Antibody Fv designs against a YcbK family protein from Negativicutes

Target sequence (its residues carry no prefix): MLSKYFYESELECKGYQRGNGCCNGLPADGMNVELMQKLDALREAVQRPVYVTSGYRCPIHNSKVSYATLSFHTKGMAADIYCDGMTVDELADKAVNIGFRGVERNYDMDYVHVDVRPEQYYFVHLNGADYECDGRGNII

Starting Fv (heavy chain H: and light chain L:, each numbered sequentially): VH: QVKLQQSGAEFVKAGASVKLSCKTSGYTFTRQGMHWVKQSPGQGLEWIGEIDPYFGDTNYNQKFKGKATLTVDKSSSTAYMHLNSLTSEDSAVYYCTSGRNGFDSWGQGTTVTVSS VL: DIELTQSPLSLPVSLGDQASISCTSSQSVQNENGVIYLHWYLQKPGQSPKLLIYTASYRASGVPDRFSGSGSGTDFTLKISRVEAADLGIYFCSQRLYGLTTFGGGTKLEIK

Predicted starting complex, target first:
């Protein structure tokens, strides 16, 4: 297991399974330790399974699913997650309280992105665009 | 407010090199990627490449591989583009640009004029 | 590379006219999650380009509602409902699918 609650297969790049011509796996240096510690803490706080829709993305796979120059998924520092029975806002509020420094509320696709970037940045993704927000999801 | 301040015009001889700068303010430098765009006289826009200002990773338009080199200095919030082996075809206005939802911030442009 | 073809190359108008500019891509500019990476810029004489429309249809901050974008897949349109003098210049579309940015050749909006 990668951590107390998460297996390697949950965090591995999904590009191989989608036929994107990349290797199945994790980054060479493994997943970021702080990310995994905070994911475990979040799992304990919500008292239910936390599902990972995207963890590590190799550069090839990332280029097919993201337009961003800067992606913490390519460094094993980010995960896209959801919990059954929780709204995006409920899960994101928990993630902010756990201390994730990057938190995206993705209302278009109904998931939360969490990461361990060096400086705090919260944002919402709505109608194809990103808007900076506060820790409660209010666009500023 | 976001500001991208580019270095001044360059008048250089063919075969020389030039290093252009783009100093940023009004946002956290390491939050967004930095891009460079070429505009030749009377012509459209060509994307040169991008740099991840936190990790330093670059991605270039194949046309500009070997011509352009992108770097950053995080301590001064400044991006750089080095152009080598200049020819008259390199005479253009060069922009730095950034943004989360398209390129919403542009530098004022730096004119490079290459003489024979 | 994804090529963007703009039409027309030059669009002469009278002030107050409606204007319509086309951008056609050589392949879809939507990723597998449905995100559209098609944007519009205006470059006024002597100025840097400025973002008008992002993700095909959303106006950038401060852009008047007389500008509208539409389209999907490979065919995109920018419309100006009532052209003003401030709208004159060169319009570019752009795309950024698969980590590569390309621009259309431009459409010059000018007075008849």
């Amino acid at each position: 297991m990668l951590s107390k609650y998460f297996y390697e297969s949950e965090l591995e790049c999904k590009g191989y399974q989608r036929g994107n011509g990349c290797c199945n796996g994790l980054p060479a240096d493994g997943m970021n330790v702080e990310l995994m510690q905070k994911l475990d803490a979040l799992r304990e706080a919500v008292q239910r399974p936390v599902y990972v829709t995207s963890g590590y993305r190799c550069p090839i796979h990332n280029s097919k699913v993201s337009y961003a120059t800067l992606s913490f998924h390519t460094k094993g520092m980010a995960a896209d997650i959801y919990c059954d029975g929780m709204t995006v806002d409920e899960l994101a509020d928990k993630a902010v309280n756990i201390g994730f420094r990057g938190v995206e509320r993705n209302y278009d696709m109904d998931y939360v992105h969490v990461d361990v970037r060096p400086e705090q940045y919260y944002f919402v993704h709505l109608n194809g665009a990103d808007y900076e927000c506060d820790g409660r999801g209010n666009i500023i | 407010q976001v500001k991208l301040q580019q270095s001044g015009a360059e008048f250089v001889k063919a075969g020389a090199s030039v290093k252009l700068s783009c100093k940023t303010s009004g946002y956290t430098f390491t939050r967004q990627g930095m891009h460079w765009v070429k505009q030749s006289p009377g012509q459209g826009l060509e994307w040169i490449g991008e740099i991840d200002p936190y990790f330093g990773d670059t991605n270039y338009n194949q046309k500009f591989k070997g011509k352009a080199t992108l770097t950053v200095d995080k301590s001064s919030s400044t991006a750089y583009m080095h152009l080598n082996s200049l020819t008259s075809e390199d005479s253009a206005v060069y922009y730095c640009t950034s943004g989360r939802n398209g390129f919403d911030s542009w530098g004022q442009g730096t004119t490079v004029t290459v003489s024979s | 590379d994804i090529e963007l073809t703009q039409s027309p190359l030059s669009l002469p108008v009278s002030l107050g006219d409606q204007a319509s500019i086309s951008c056609t891509s050589s392949q879809s500019v939507q990723n597998e999650n449905g995100v559209i990476y098609l944007h519009w810029y205006l470059q006024k004489p002597g100025q840097s380009p400025k973002l008008l429309i992002y993700t095909a249809s959303y106006r950038a901050s401060g852009v008047p509602d007389r500008f509208s974008g539409s389209g999907s897949g490979t065919d995109f349109t920018l419309k100006i409902s009532r052209v003003e003098a401030a709208d004159l210049g060169i319009y570019f579309c752009s795309q950024r699918l698969y980590g590569l940015t390309t621009f259309g050749g431009g459409t010059k909006l000018e007075i008849k």

All structures here are predicted, and every binding outcome is computed from them rather than measured.

1. The model suggests that L:Tyr98Asp leaves affinity higher than before. In CDR-L3, the tyrosine rests against the target's helical Lys64, whereas aspartate forms a salt bridge with it, probably a better use of that positive charge. L:Glu32 also gains a hydrogen bond to Asn20, and L:Arg96 settles against Tyr67. This design becomes the running best.

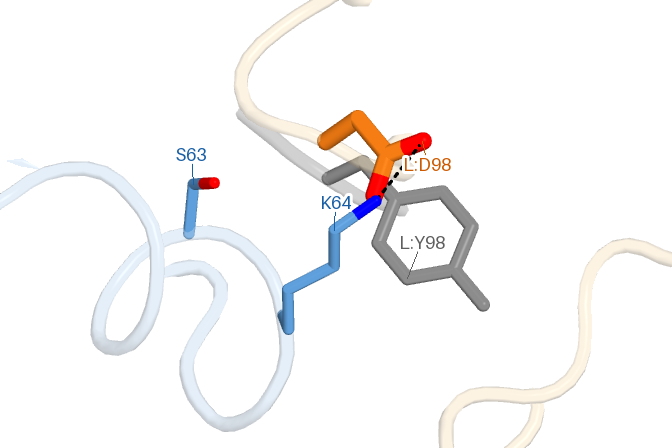
L:Tyr98Asp beside Ser63 and Lys64, with the old side chain gray, the new one orange and target residues blue. Here and below, any dashes link polar atoms that lie close in one sampled model; the description keeps to bonds found in a majority of the models.

2. Under H:Asn101Ile, predicted affinity moves sharply downward. The CDR-H3 asparagine lies against Ala129 on a target strand, while the isoleucine variant cannot be placed reliably. A branched, nonpolar side chain may fit poorly beside the strand's polar backbone. Asparagine stays.

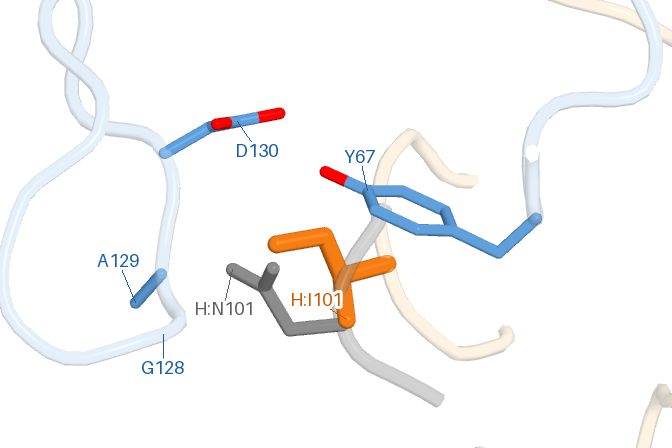
H:Asn101Ile with Tyr67, Gly128, Ala129 and Asp130.

3. In the presence of H:Tyr54Leu, modelled binding appears enhanced. Leucine keeps this CDR-H2 position's contacts with Phe72 and Pro118 and adds Leu70, suggesting that a compact aliphatic group suits this hydrophobic patch. The mutation is carried forward.

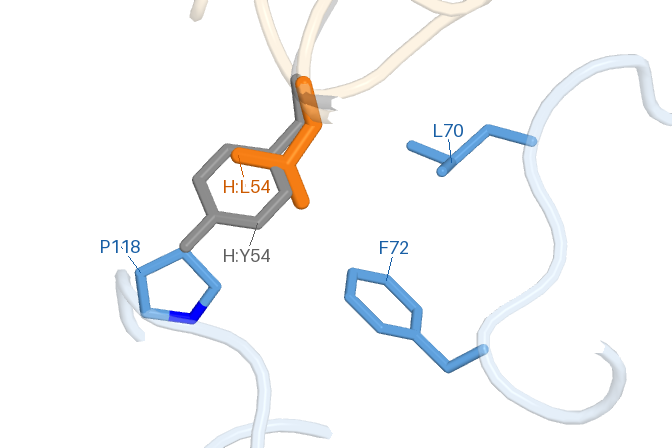
H:Tyr54Leu with Leu70, Phe72 and Pro118.

4. Against the running best, the H:Leu54Asn and L:Leu97Tyr variant loses heavily on predicted affinity. H:Asn54 still meets Phe72 and Pro118 but gives up Leu70. In CDR-L3, L:Tyr97 leans on Lys64, where leucine only grazed Ser63. New polar contacts form with Glu119 and Lys75, but H:Phe55 leaves Leu70, and the H:His35 hydrogen bond and H:Glu50 packing at Thr69 disappear. A looser hold on the Thr69–Leu70 loop may be responsible, though neither mutation is isolated. Both are dropped.

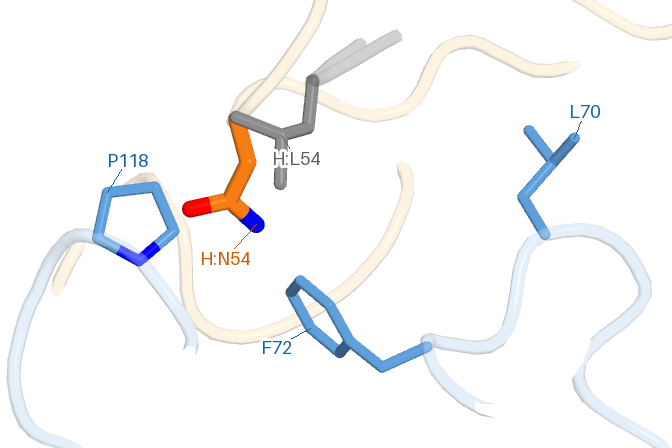
H:Leu54Asn with Leu70, Phe72 and Pro118.

5. Following H:Gly33Leu, the complex is predicted to be less stable. The CDR-H1 glycine only brushes Thr69. Leucine reaches Leu70, but H:Leu54 loses that same residue, and Thr69 loses its hydrogen bond from H:His35 and its packing with H:Glu50. The added nonpolar bulk seems to displace its neighbors' contacts, and glycine is retained.

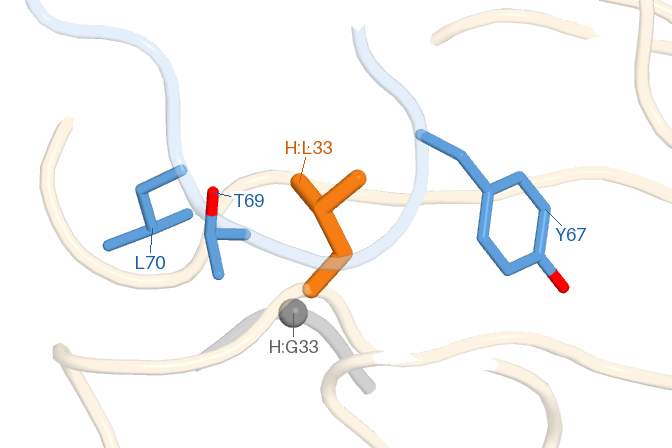
H:Gly33Leu with Tyr67, Thr69 and Leu70.

6. The model suggests that H:Gly33Tyr leaves affinity far lower than before. The ring merely skims Tyr67 and Ser71. H:Asp52 gains a hydrogen bond to Ser71 and L:Asn33 meets Met109, but both H:His35 and H:Glu50 lose their hold on Thr69. Tyrosine is probably too large to let the loop seat, and it is set aside.

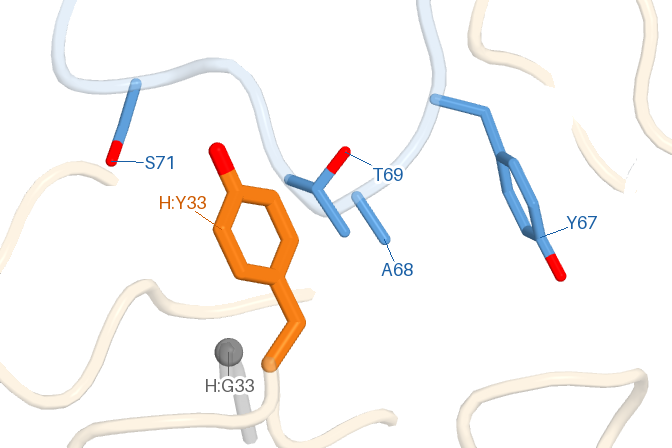
H:Gly33Tyr with Tyr67, Ala68, Thr69 and Ser71.

7. Under L:Glu32Ser and L:Tyr58His, computed affinity hardly moves. In CDR-L1, serine gives up the glutamate's salt bridge to Arg18 and hydrogen bond to Asn20, staying only loosely near Lys64 and Val65. Neighboring contacts with Val65 and Ser66 also lapse. In CDR-L2, histidine keeps the packing on Asn127 and adds a hydrogen bond to its backbone. The changes may cancel, or each may matter little. The running best stands.

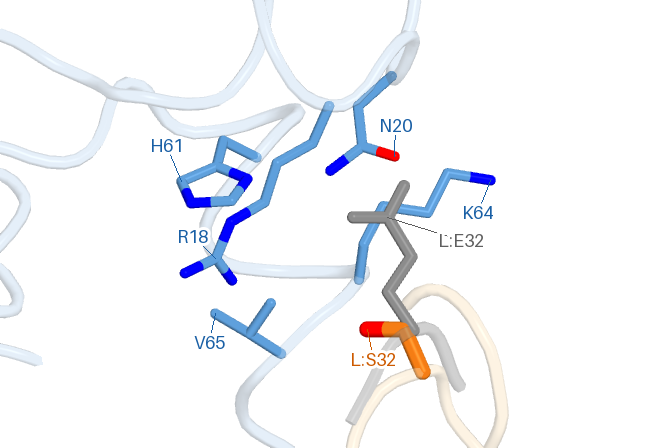
L:Glu32Ser with Arg18, Asn20, His61, Lys64 and Val65.

8. In the presence of L:Asp98Lys, predicted binding appears greatly diminished. The backbone hydrogen bond with Ser63 survives, but the salt bridge with Lys64 gives way to a pairing of like charges. New contacts from L:Asn33 to Met109 and L:Tyr54 to Tyr131 do not make up for it. Together with design 1, this points to a preference for negative charge here, and aspartate remains.

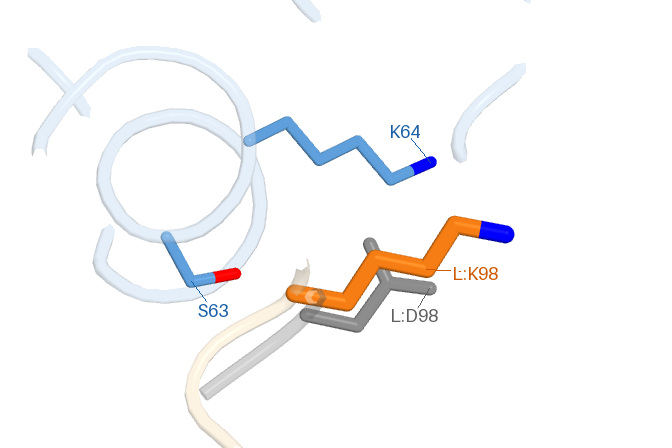
L:Asp98Lys with Ser63 and Lys64.

9. Against the running best, the variant with H:Gln32Asn, H:Gly33Asp and H:Gly99Thr wins on predicted affinity. H:Asp33 packs against Thr69 and Leu70 and hydrogen-bonds to their backbone, which a short carboxylate can do and the leucine and tyrosine side chains cannot. H:Thr99 gives CDR-H3 a contact with Tyr67 that glycine lacked, while H:Asn32 moves from no stable contact to a faint one with Leu70. H:Arg100 gains a bond to the Asp130 backbone and L:Glu32 engages Lys64, although the hydrogen bonds from H:His35 to Thr69, L:Asn31 to Val65 and L:Asp98 to Ser63 are lost. The credit cannot be divided, and all three mutations are carried forward.

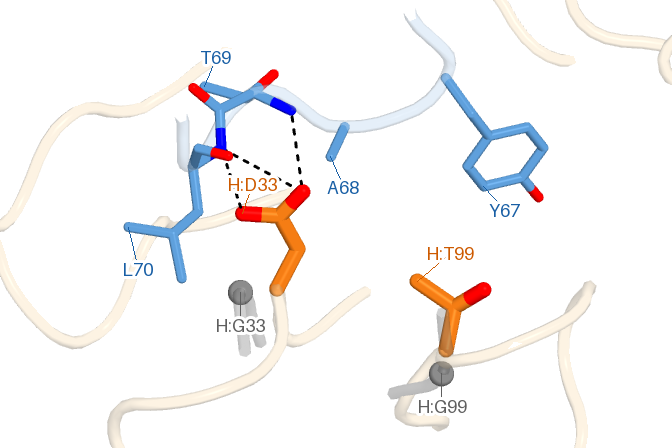
H:Gly33Asp and H:Gly99Thr with Tyr67, Ala68, Thr69 and Leu70.

10. Following H:Thr99Trp and L:Asn31Trp, the modelled complex is about equally stable. H:Trp99 meets Tyr67 as threonine did. In CDR-L1, L:Trp31 spreads across Ser63 through Tyr67, a stretch the asparagine scarcely reached, and H:Asp52 picks up Thr69. However, L:Glu32 lets go of Lys64 and L:Asn33 loses its bond to the Val65 backbone. New surface seems to be traded for existing contacts, and neither mutation is kept.

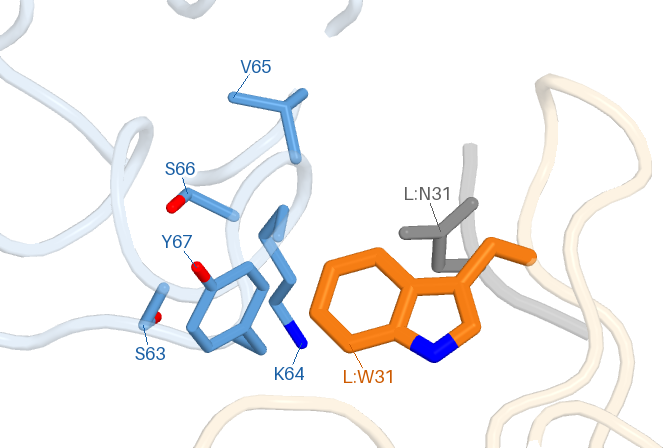
L:Asn31Trp with Ser63, Lys64, Val65, Ser66 and Tyr67.

11. The model suggests that L:Asn33Glu with L:Tyr37Lys leaves affinity much lower than before. In the running best, these CDR-L1 residues hold the target through L:Asn33 packing and hydrogen bonding at Val65 and L:Tyr37 lying against Tyr67. The variant has no dependable binding pose. Charges may be unwelcome against these uncharged residues, but either mutation could be the cause. Both are discarded.

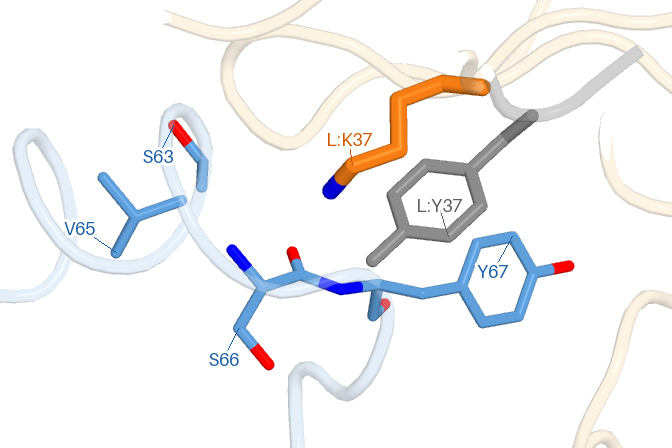
L:Tyr37Lys with Ser63, Val65, Ser66 and Tyr67.

12. Under H:Asp33Gln, H:Leu54Phe and L:Asn31Ser, expected affinity moves steeply downward. The mutations replace the aspartate bonded to the Thr69–Leu70 backbone, the leucine against Phe72 and Pro118, and an asparagine with only marginal contacts. The predicted pose is too uncertain to read new contacts from. Larger residues at H:33 and H:54 could crowd the site, but no single cause is established. The running best is unchanged.

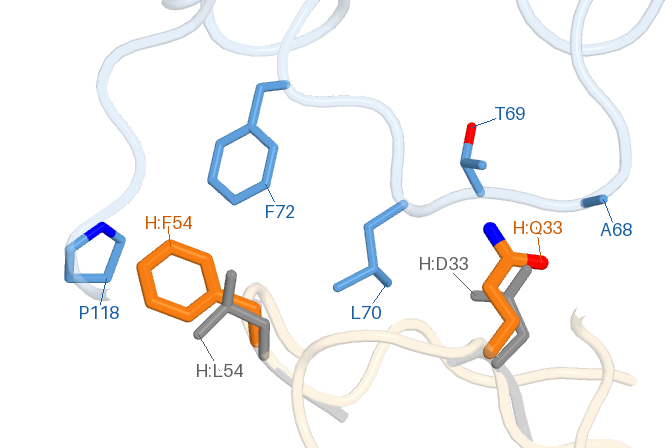
H:Asp33Gln and H:Leu54Phe with Ala68, Thr69, Leu70, Phe72 and Pro118.

13. In the presence of L:Glu32Lys and L:Tyr54Phe, computed binding appears severely diminished. L:Glu32 pairs with Arg18 and touches Lys64, while the framework residue L:Tyr54 covers Gly128 and Ala129. The variant finds no trustworthy placement. Since serine at L:32 is tolerated in design 7, repulsion from Arg18 and Lys64 is more plausible than loss of the salt bridge alone, though the missing tyrosine hydroxyl may contribute. Neither mutation is adopted.

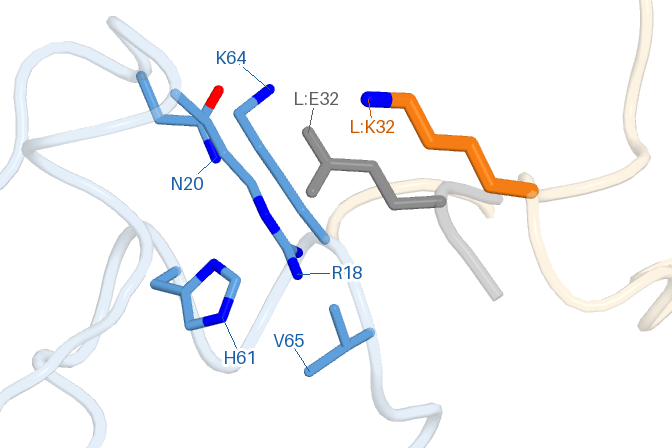
L:Glu32Lys, with the variant laid onto the earlier design's pose, beside Arg18, Asn20, His61, Lys64 and Val65.

14. Against the running best, the H:Thr30Asn variant loses by a wide margin on predicted affinity. Both side chains only skirt Leu70 from CDR-H1, with asparagine also nearing Glu119. Farther away, the bond from H:Arg100 to the Asp130 backbone and the salt bridge from L:Glu32 to Arg18 are lost. The local contacts do not explain so large a drop. Threonine stays.

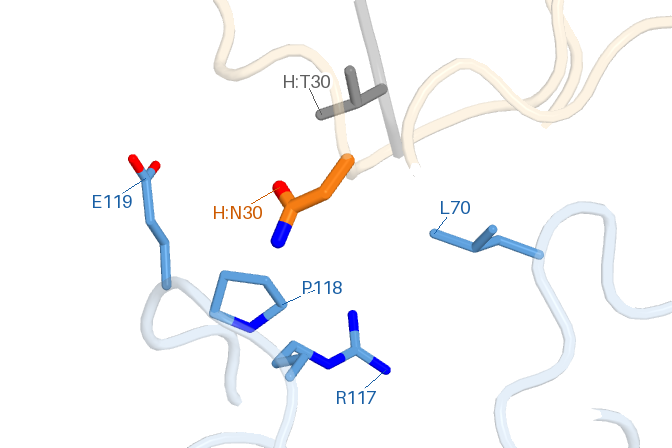
H:Thr30Asn with Leu70, Arg117, Pro118 and Glu119.

15. Following H:Thr99Phe, the complex is predicted to be much less stable. Phenylalanine keeps the Tyr67 contact and L:Tyr54 gains a hydrogen bond to Tyr131, but L:Glu32 and L:Asn33 lose the same Lys64 and Val65 contacts as in design 10. A large ring at H:99 may shift the target away from CDR-L1, a cost that L:Trp31 perhaps offsets in that earlier design. Threonine is retained.

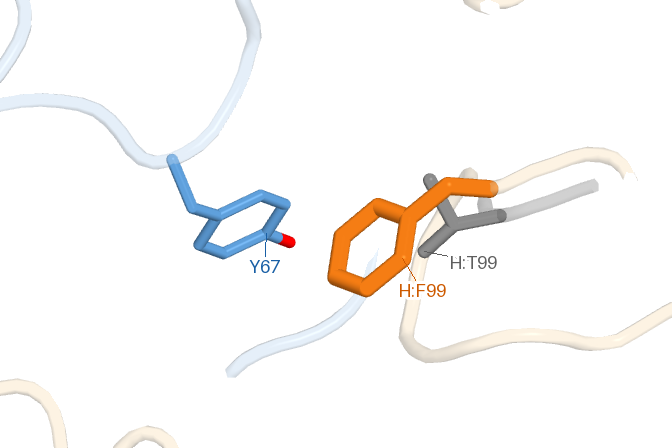
H:Thr99Phe with Tyr67.

16. The model suggests that L:Ala56Val with L:Leu100Gln leaves affinity higher than before. Neither position, in CDR-L2 and CDR-L3 respectively, makes lasting contact with the target before or after mutation. L:Asp98 regains its backbone hydrogen bond with Ser63, so an indirect effect on loop shape is possible, but the contacts explain little. Both mutations are kept.

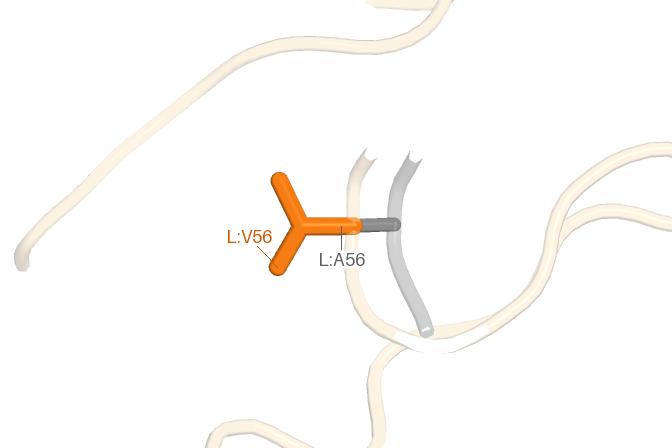
L:Ala56Val, with no target residue close enough to be drawn.

Design 16 is the best overall, with a confidently modelled interface and predicted binding far better than that of the starting Fv. It carries H:Gln32Asn, H:Gly33Asp, H:Tyr54Leu, H:Gly99Thr, L:Ala56Val, L:Tyr98Asp and L:Leu100Gln.

Final sequence: VH: QVKLQQSGAEFVKAGASVKLSCKTSGYTFTRNDMHWVKQSPGQGLEWIGEIDPLFGDTNYNQKFKGKATLTVDKSSSTAYMHLNSLTSEDSAVYYCTSTRNGFDSWGQGTTVTVSS VL: DIELTQSPLSLPVSLGDQASISCTSSQSVQNENGVIYLHWYLQKPGQSPKLLIYTVSYRASGVPDRFSGSGSGTDFTLKISRVEAADLGIYFCSQRLDGQTTFGGGTKLEIK

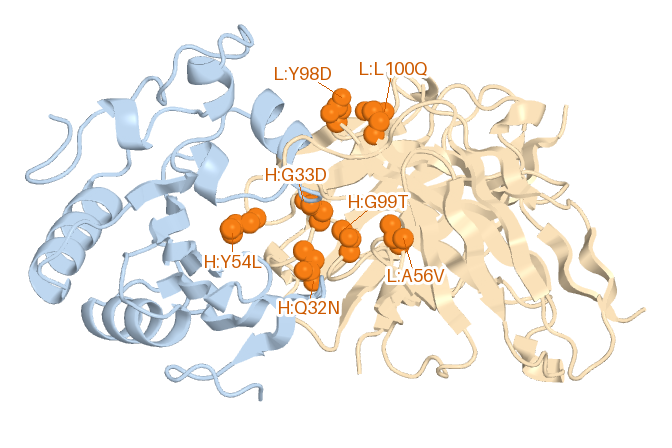
The whole final complex, with the target pale blue, the binder pale orange and side chains that differ from the start as orange spheres.

The predictions favor a binder that grips the target from Ser63 to Lys75. Acidic residues face its basic ones: L:Asp98 at Lys64, H:Asp57 at Lys75 and, apparently less critically, L:Glu32 at Arg18. Short or moderate polar side chains supply hydrogen bonds, with H:Asp33 and H:Glu50 at the Thr69–Leu70 loop and L:Asn33 at Val65. Compact H:Leu54 joins H:Phe55 on Phe72, while small H:Thr99 shares Tyr67 with L:Tyr37, L:His39 and L:Arg96. On the adjoining surface, H:Arg100 and H:Asn101 bond to the Asp130 backbone, L:Tyr54 and L:Tyr58 cover Asn127 through Ala129, and H:Arg31 pairs with Glu132.

The predictions disfavor lysine at L:98, leucine or tyrosine at H:33, phenylalanine at H:99, isoleucine at H:101 and asparagine at H:30. More tentatively, because these appear only alongside other mutations, they also argue against lysine at L:32, charges at L:33 and L:37, glutamine at H:33, and asparagine or phenylalanine at H:54.